# Nanobody replacements against a ClpX-type ZB domain-containing protein

Target, a ClpX-type ZB domain-containing protein from Rhodobacterales: MFGGPRGTKRDKSANVETLARAHAAEKERDDAKAALEKMKRERDAARDKLAELRPLRCSFCAKTHHEVRKMIAGPSVFICDECVDVCARIVSAEASPALTEED

Starting nanobody: QVQLQESGGGLVQAGGSLRLSCAASGRTDGILLSGWFRQAPGKEREFVAAIFVRTGLPNYADSVKGRFTISRDNAKNTVYLQMNSLKPEDTAVYYCAAYSKRSGGSYERYWGQGTQVTVSS

This is the structural model for those sequences.
């Protein structure tokens, strides 16, 4: 039994094995890409979680930058807009003895 | 709303000590800062001391630094003023104050009724 000019039986077997290796290589590449993307997502999720657990905090009231409108930085401190407002009221030392809020 | 009740005032000799208490009730979870002001007869109300209730960070008027200590017990919603080495110039009505936020951007200020401290010479 002869395969004629287009190939021998051995040549057809070699072509099938080559295609099978190409499909296996494509699957390995695709599996590696999927694993890489999964690892990237897991890494990014872990980094986001860590940042959420260690947020910038006001040195005066301990509120996070998520809990306030504005955070102002100093050399080794932070102050939020709410603490700026309250501190300004202390500095001006309101003289009125009113028992109710003026503002 | 927040209600404040002072206690611990009285008459004491110069060089003596007193401890004032300010118990907060009502909606106390929004309190950012609590403290003390005082007013002597014929004078303006002046700042004495304040504490950021969540961090415990204290602040004092220069006239009382080293003599007065402000502290808090958050479980009791109470702020204390330990007054040592008292002078006749410390004679005043002492008012507790609290700054509390409900919603929006503004803080509401609340006062107690005051407690008399009299330091005899």
């Amino acid at each position: 039994m002869f395969g004629g000019p287009r190939g021998t039986k051995r040549d057809k077997s070699a072509n099938v094995e080559t295609l099978a290796r190409a499909h296996a290589a494509e699957k390995e590449r695709d599996d590696a890409k999927a694993a890489l993307e999964k690892m990237k997502r897991e890494r990014d999720a872990a980094r986001d979680k860590l940042a959420e657990l260690r947020p910038l905090r006001c040195s005066f009231c301990a509120k996070t930058h998520h809990e306030v409108r504005k955070m102002i930085a100093g050399p080794s401190v932070f102050i939020c807009d709410e603490c700026v407002d309250v501190c300004a009221r202390i500095v001006s030392a309101e003289a009125s003895p009113a028992l109710t809020e003026e503002d | 709303q927040v209600q404040l009740q002072e206690s611990g005032g009285g008459l004491v000799q110069a060089g003596g000590s007193l401890r004032l208490s300010c118990a907060a009730s009502g909606r106390t979870d929004g309190i950012l800062l609590s403290g003390w002001f005082r007013q002597a007869p014929g004078k303006e109300r002046e700042f004495v001391a304040a504490i950021f209730v969540r961090t415990g960070l204290p602040n004092y008027a220069d006239s009382v630094k080293g003599r007065f200590t402000i502290s808090r017990d958050n479980a009791k919603n109470t702020v204390y003023l330990q007054m040592n080495s008292l002078k006749p110039e410390d004679t005043a009505v002492y008012y507790c104050a609290a700054y509390s936020k409900r919603s929006g951007g503004s803080y509401e200020r609340y006062w107690g009724q005051g407690t008399q401290v009299t330091v005899s010479s």

The site on the target combines a loop carrying Phe60, Cys61 and Ala62, a helix running through Glu82, Val86, Arg89 and Ile90, and an acidic tail ending at Asp103. Both chains are numbered sequentially, without an antibody numbering scheme. All structures and effects described here come from computational prediction, not from measurement.

## Round 1: L33Y and T55N

With L33Y and T55N, predicted binding is reduced relative to the start. The binder's Leu33 rests against target Val86 and Ile90, while its Thr55 hydrogen-bonds to the backbone of target Phe60. The variant cannot be placed reliably, and either replacement could be responsible.

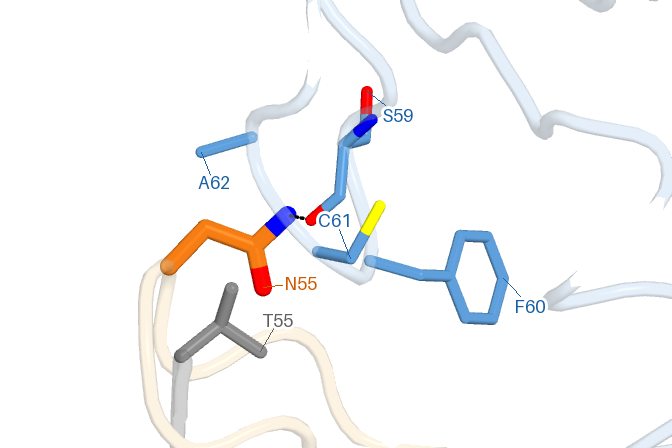
T55N near target Phe60, Cys61 and Ala62, with the old side chain gray, the new one orange and target residues blue. The close-ups each come from a single predicted structure, whose polar contacts are dashed; only those that persist from model to model count as bonds in the text.

## Round 2: Y107I

Y107I ranks better and becomes the running best. In CDR3, the tyrosine hydrogen-bonds to target Glu82 and touches Val86. Isoleucine instead lies along target Asp85, Val86 and Arg89, with a backbone hydrogen bond to Arg89. A compact hydrophobic side chain may fit this helix more closely, even though binder Leu32 loses its contacts.

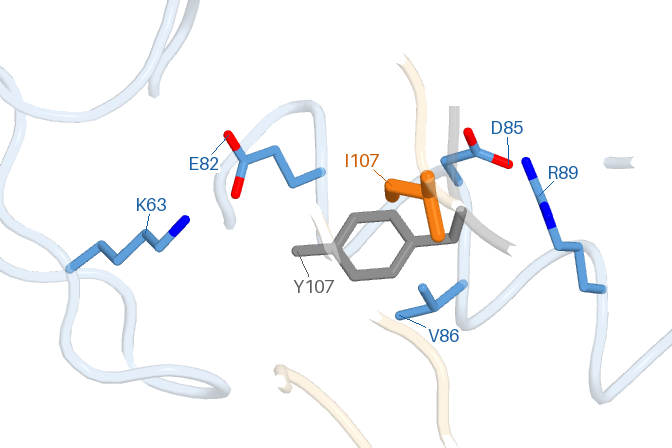
Y107I with target Glu82, Asp85, Val86 and Arg89.

## Round 3: L33K, F52R and Y99D

Together, L33K, F52R and Y99D are predicted to be highly damaging. Binder Leu33 and Phe52 cover nonpolar target residues, including Ile90 and Phe60 respectively, and binder Tyr99 leans on target Arg89. No dependable pose emerges, plausibly because burying charges on this largely hydrophobic face is costly.

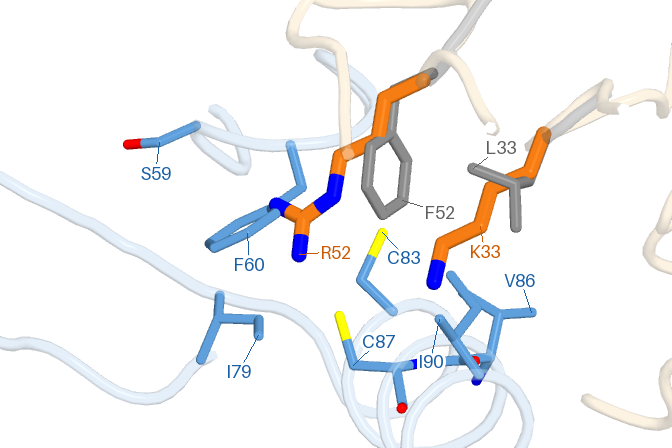
F52R and L33K laid onto the earlier pose, near target Phe60, Val86 and Ile90.

## Round 4: I107Y and R109E

The predicted effect of I107Y with R109E is negative. This undoes the isoleucine's fit on the helix and removes binder Arg109, which bonds to target Thr100 and Asp103. The new pose is uncertain. Round 2 argues against the tyrosine, and the acidic tail may also repel glutamate.

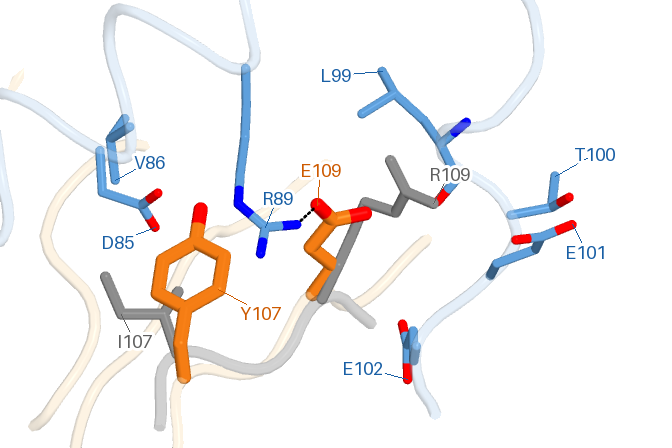
I107Y and R109E near target Val86, Arg89, Thr100 and Glu101.

## Round 5: Y99W and K101L

The pair Y99W and K101L ranks worse. Tryptophan enlarges the ring next to target Arg89, and leucine cannot reproduce binder Lys101's salt bridge to target Glu82. Crowding or the lost charge pair could explain this, but the variant has no trustworthy pose to examine.

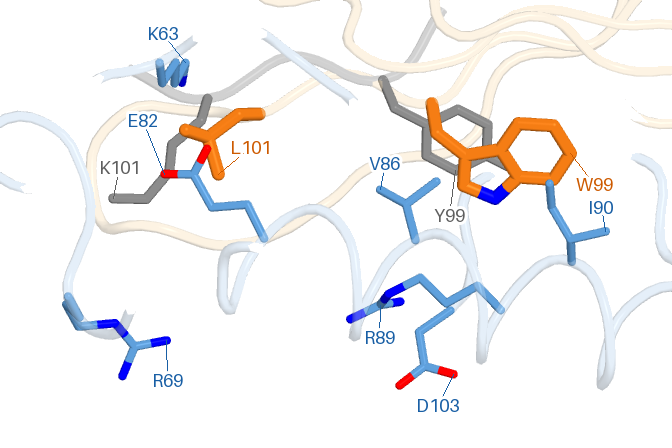
Y99W and K101L near target Glu82, Val86 and Arg89.

## Round 6: F52V and Y99D

Predicted binding is sharply reduced by F52V and Y99D, and the placement is unreliable. Valine is probably too short to cover target Phe60, Cys83 and Cys87 as the phenylalanine does. However, Y99D also features in the large drop of round 3, so losing the ring beside target Arg89 may matter as well.

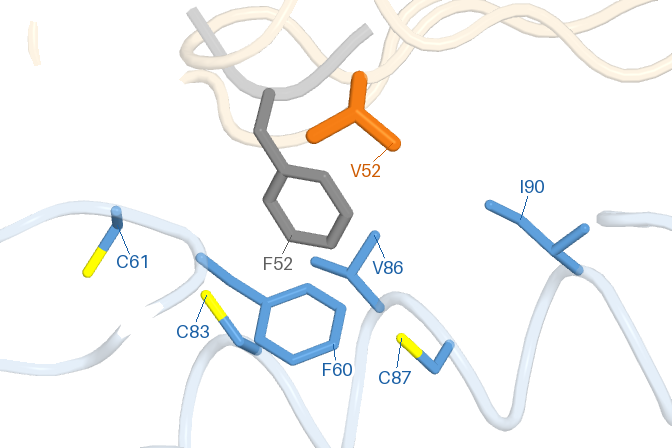
F52V near target Phe60, Cys83 and Cys87.

## Round 7: R54H and K101W

R54H combined with K101W ranks far worse. Binder Arg54 touches target Ala62 and sits near the like-charged Arg57. Tryptophan puts a bulky ring where binder Lys101 pairs with target Glu82. The pose is again unresolved, and the parallel with round 5 suggests, without proving, that the lysine matters.

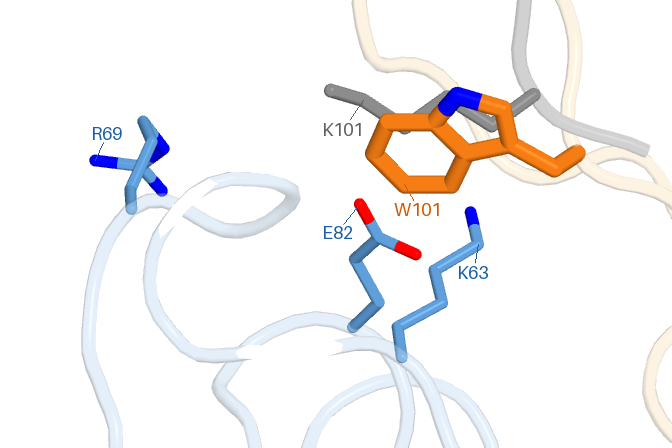
K101W near target Lys63, Arg69 and Glu82.

## Round 8: L33G, F52W and Y99F

Predicted binding is about unchanged with L33G, F52W and Y99F, so the running best stands. The pose shifts, and glycine gives up leucine's contacts with target Val86 and Ile90. The new tryptophan and phenylalanine both reach those residues, perhaps filling in for it.

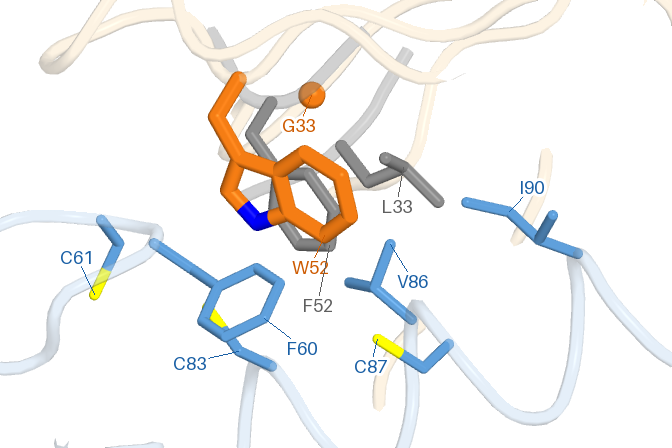
F52W and L33G with target Phe60, Cys61, Val86 and Ile90.

## Round 9: L33A

L33A alone is predicted to be harmless, though it is not carried forward. Alanine only grazes target Val86, while binder Tyr99 picks up the contact with target Ile90. This CDR1 position apparently needs little bulk when a neighbouring ring can cover the helix.

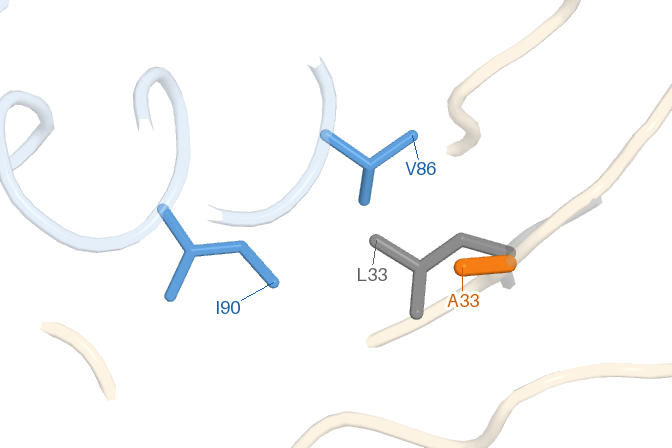
L33A with target Val86 and Ile90.

## Round 10: S103P and E108K

S103P and E108K are jointly predicted to be helpful, and both enter the running best. Binder Glu108 hardly reaches target Asp103, whereas lysine lies against it and hydrogen-bonds to its backbone. Removing a negative charge near the acidic tail makes chemical sense. Binder position 103 makes no lasting target contact either way, but proline could stiffen CDR3, so the credit cannot be divided.

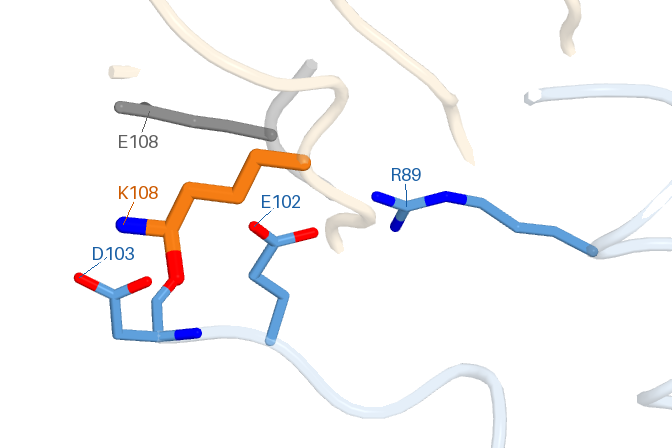
E108K with target Arg89, Glu102 and Asp103.

## Round 11: L33V, F52W and R109S

Predicted binding is improved by L33V, F52W and R109S, which all join the running best. The contact from binder position 33 moves from target Ile90 to Val86. Tryptophan keeps target Phe60 and trades Cys83 and Val86 for Cys61 and Cys87. Serine gives up arginine's bonds to target Thr100 and Glu101 but hydrogen-bonds to Arg89.

The binder's framework also gains contacts, Phe37 with target Ile90 and Arg45 with target Ala93 and Leu99. The benefit may come from this broader fit, and no single replacement is isolated.

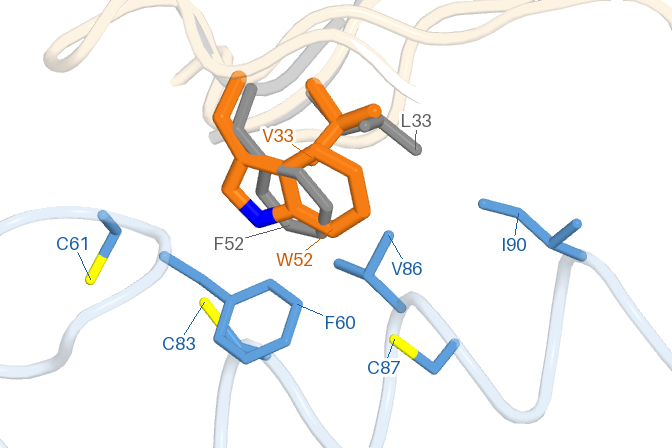
F52W and L33V with target Phe60, Cys61, Val86 and Cys87.

## Round 12: R54T

R54T is predicted to be tolerated, leaving the running best in place. Binder Arg54 forms a salt bridge with target Glu67 and bonds to the Cys61 backbone, but sits near positive Arg57 and Lys63. Threonine just brushes the target loop, so the lost attraction and repulsion may cancel.

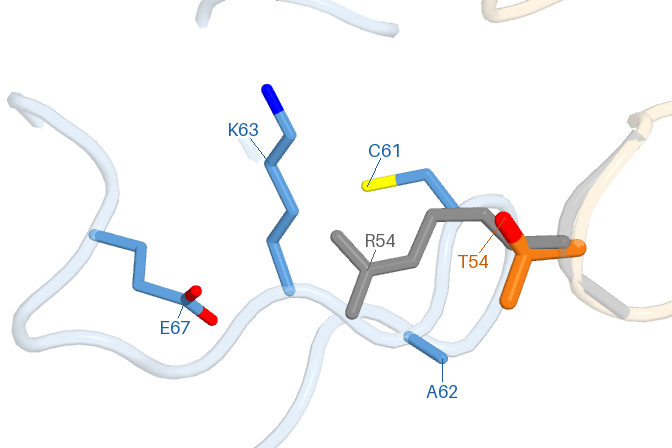
R54T with target Cys61, Ala62, Lys63 and Glu67.

## Round 13: R54K

R54K ranks about level with the running best and is not kept. Lysine touches target Ala62 and remains near Arg57, without the bridge to Glu67. As with threonine, that salt bridge appears dispensable.

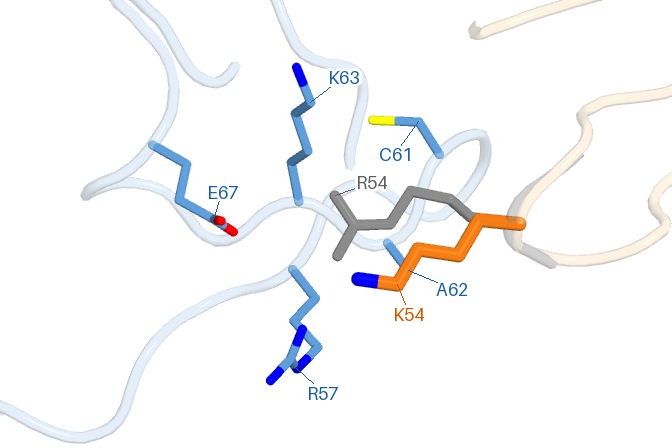
R54K with target Arg57, Ala62 and Glu67.

## Round 14: K108R

The predicted effect of K108R is neutral, and lysine stays. In the running best, binder Lys108 touches target Asp103 and forms a salt bridge with target Glu101. Arginine loses these and only skims target Arg89. Specific contacts with the tail may therefore matter less than overall charge.

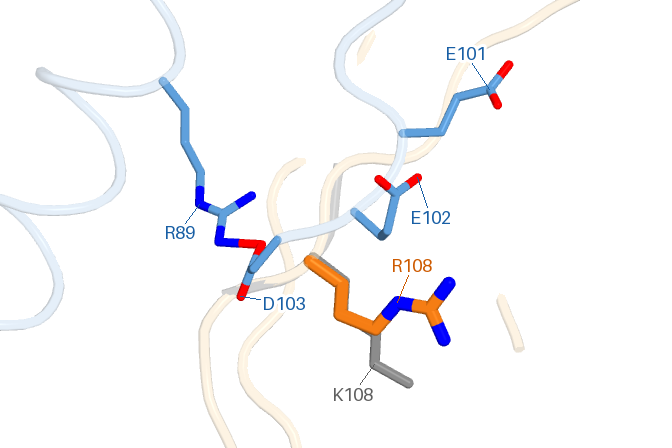
K108R with target Arg89, Glu101 and Asp103.

## Round 15: I107H and S109Y

The predicted effect of I107H plus S109Y is strongly negative. Histidine abandons isoleucine's contacts with target Asp85, Val86 and Arg89, scarcely reaching Glu82 and Asp103. Tyrosine touches target Arg89 without serine's hydrogen bond. The framework contacts gained in round 11 also disappear, suggesting that one or both rings disturb the fit along the helix.

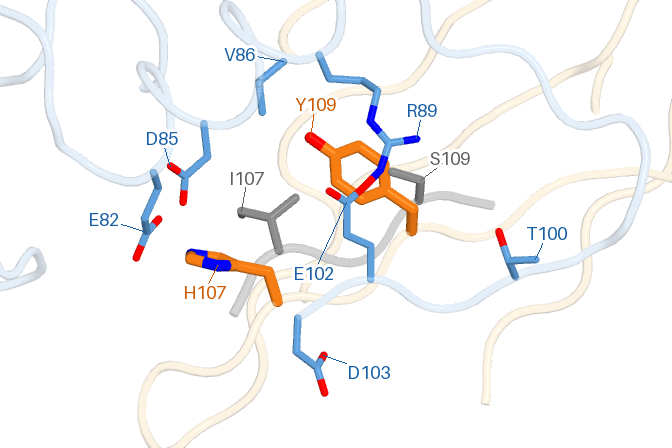
I107H and S109Y with target Glu82, Asp85, Val86 and Arg89.

## Round 16: W52L, T55F and K108Y

W52L, T55F and K108Y are predicted to be very harmful as a set. They remove the ring against target Phe60, the hydroxyl that can bond to its backbone, and the positive charge beside target Glu101. With no credible pose for the variant, their individual effects remain unknown.

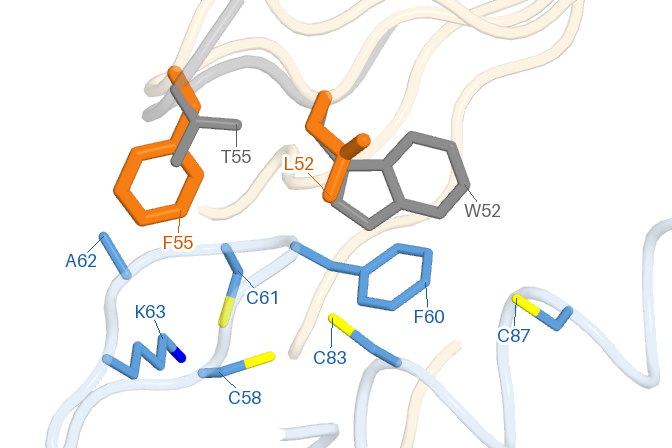
T55F and W52L laid onto the earlier pose, near target Phe60, Cys61 and Ala62.

## The best design and what the target favors

The overall best is the design from round 11, carrying L33V, F52W, S103P, Y107I, E108K and R109S. It ranks far better than the start, with a moderately confident predicted interface.

Final nanobody: QVQLQESGGGLVQAGGSLRLSCAASGRTDGILVSGWFRQAPGKEREFVAAIWVRTGLPNYADSVKGRFTISRDNAKNTVYLQMNSLKPEDTAVYYCAAYSKRPGGSIKSYWGQGTQVTVSS

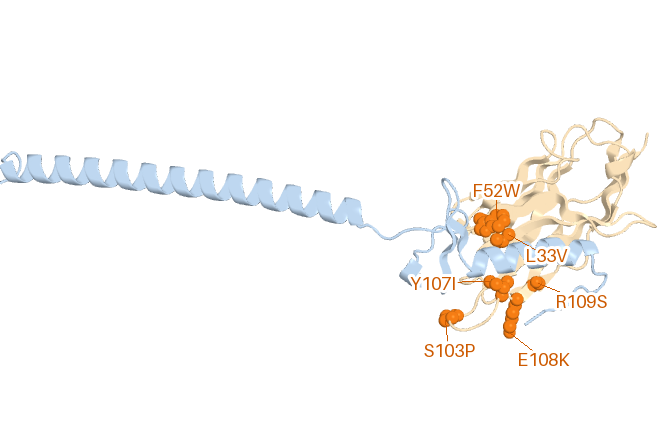
The whole final complex, with the target pale blue, the binder pale orange and side chains that differ from the start as orange spheres.

The predictions favor hydrophobic coverage of the target's Phe60 loop and its Val86–Ile90 helix face. The clearest single gain is isoleucine in place of tyrosine at binder position 107. The better-ranked designs also have aromatic rings at binder positions 52 and 99, Thr55 bonded to the target loop, and Lys101 paired with target Glu82, although that evidence comes from combined replacements.

Binder position 33 accepts small or aliphatic residues, and position 54 accepts arginine, lysine or threonine. Near the acidic tail and target Arg89, the predictions lean toward a positive residue at binder position 108 and a small polar one at 109. They argue against charges on the hydrophobic face, losing the ring at 52 or 99, replacing binder Lys101 with a hydrophobic residue, and placing rings at 107.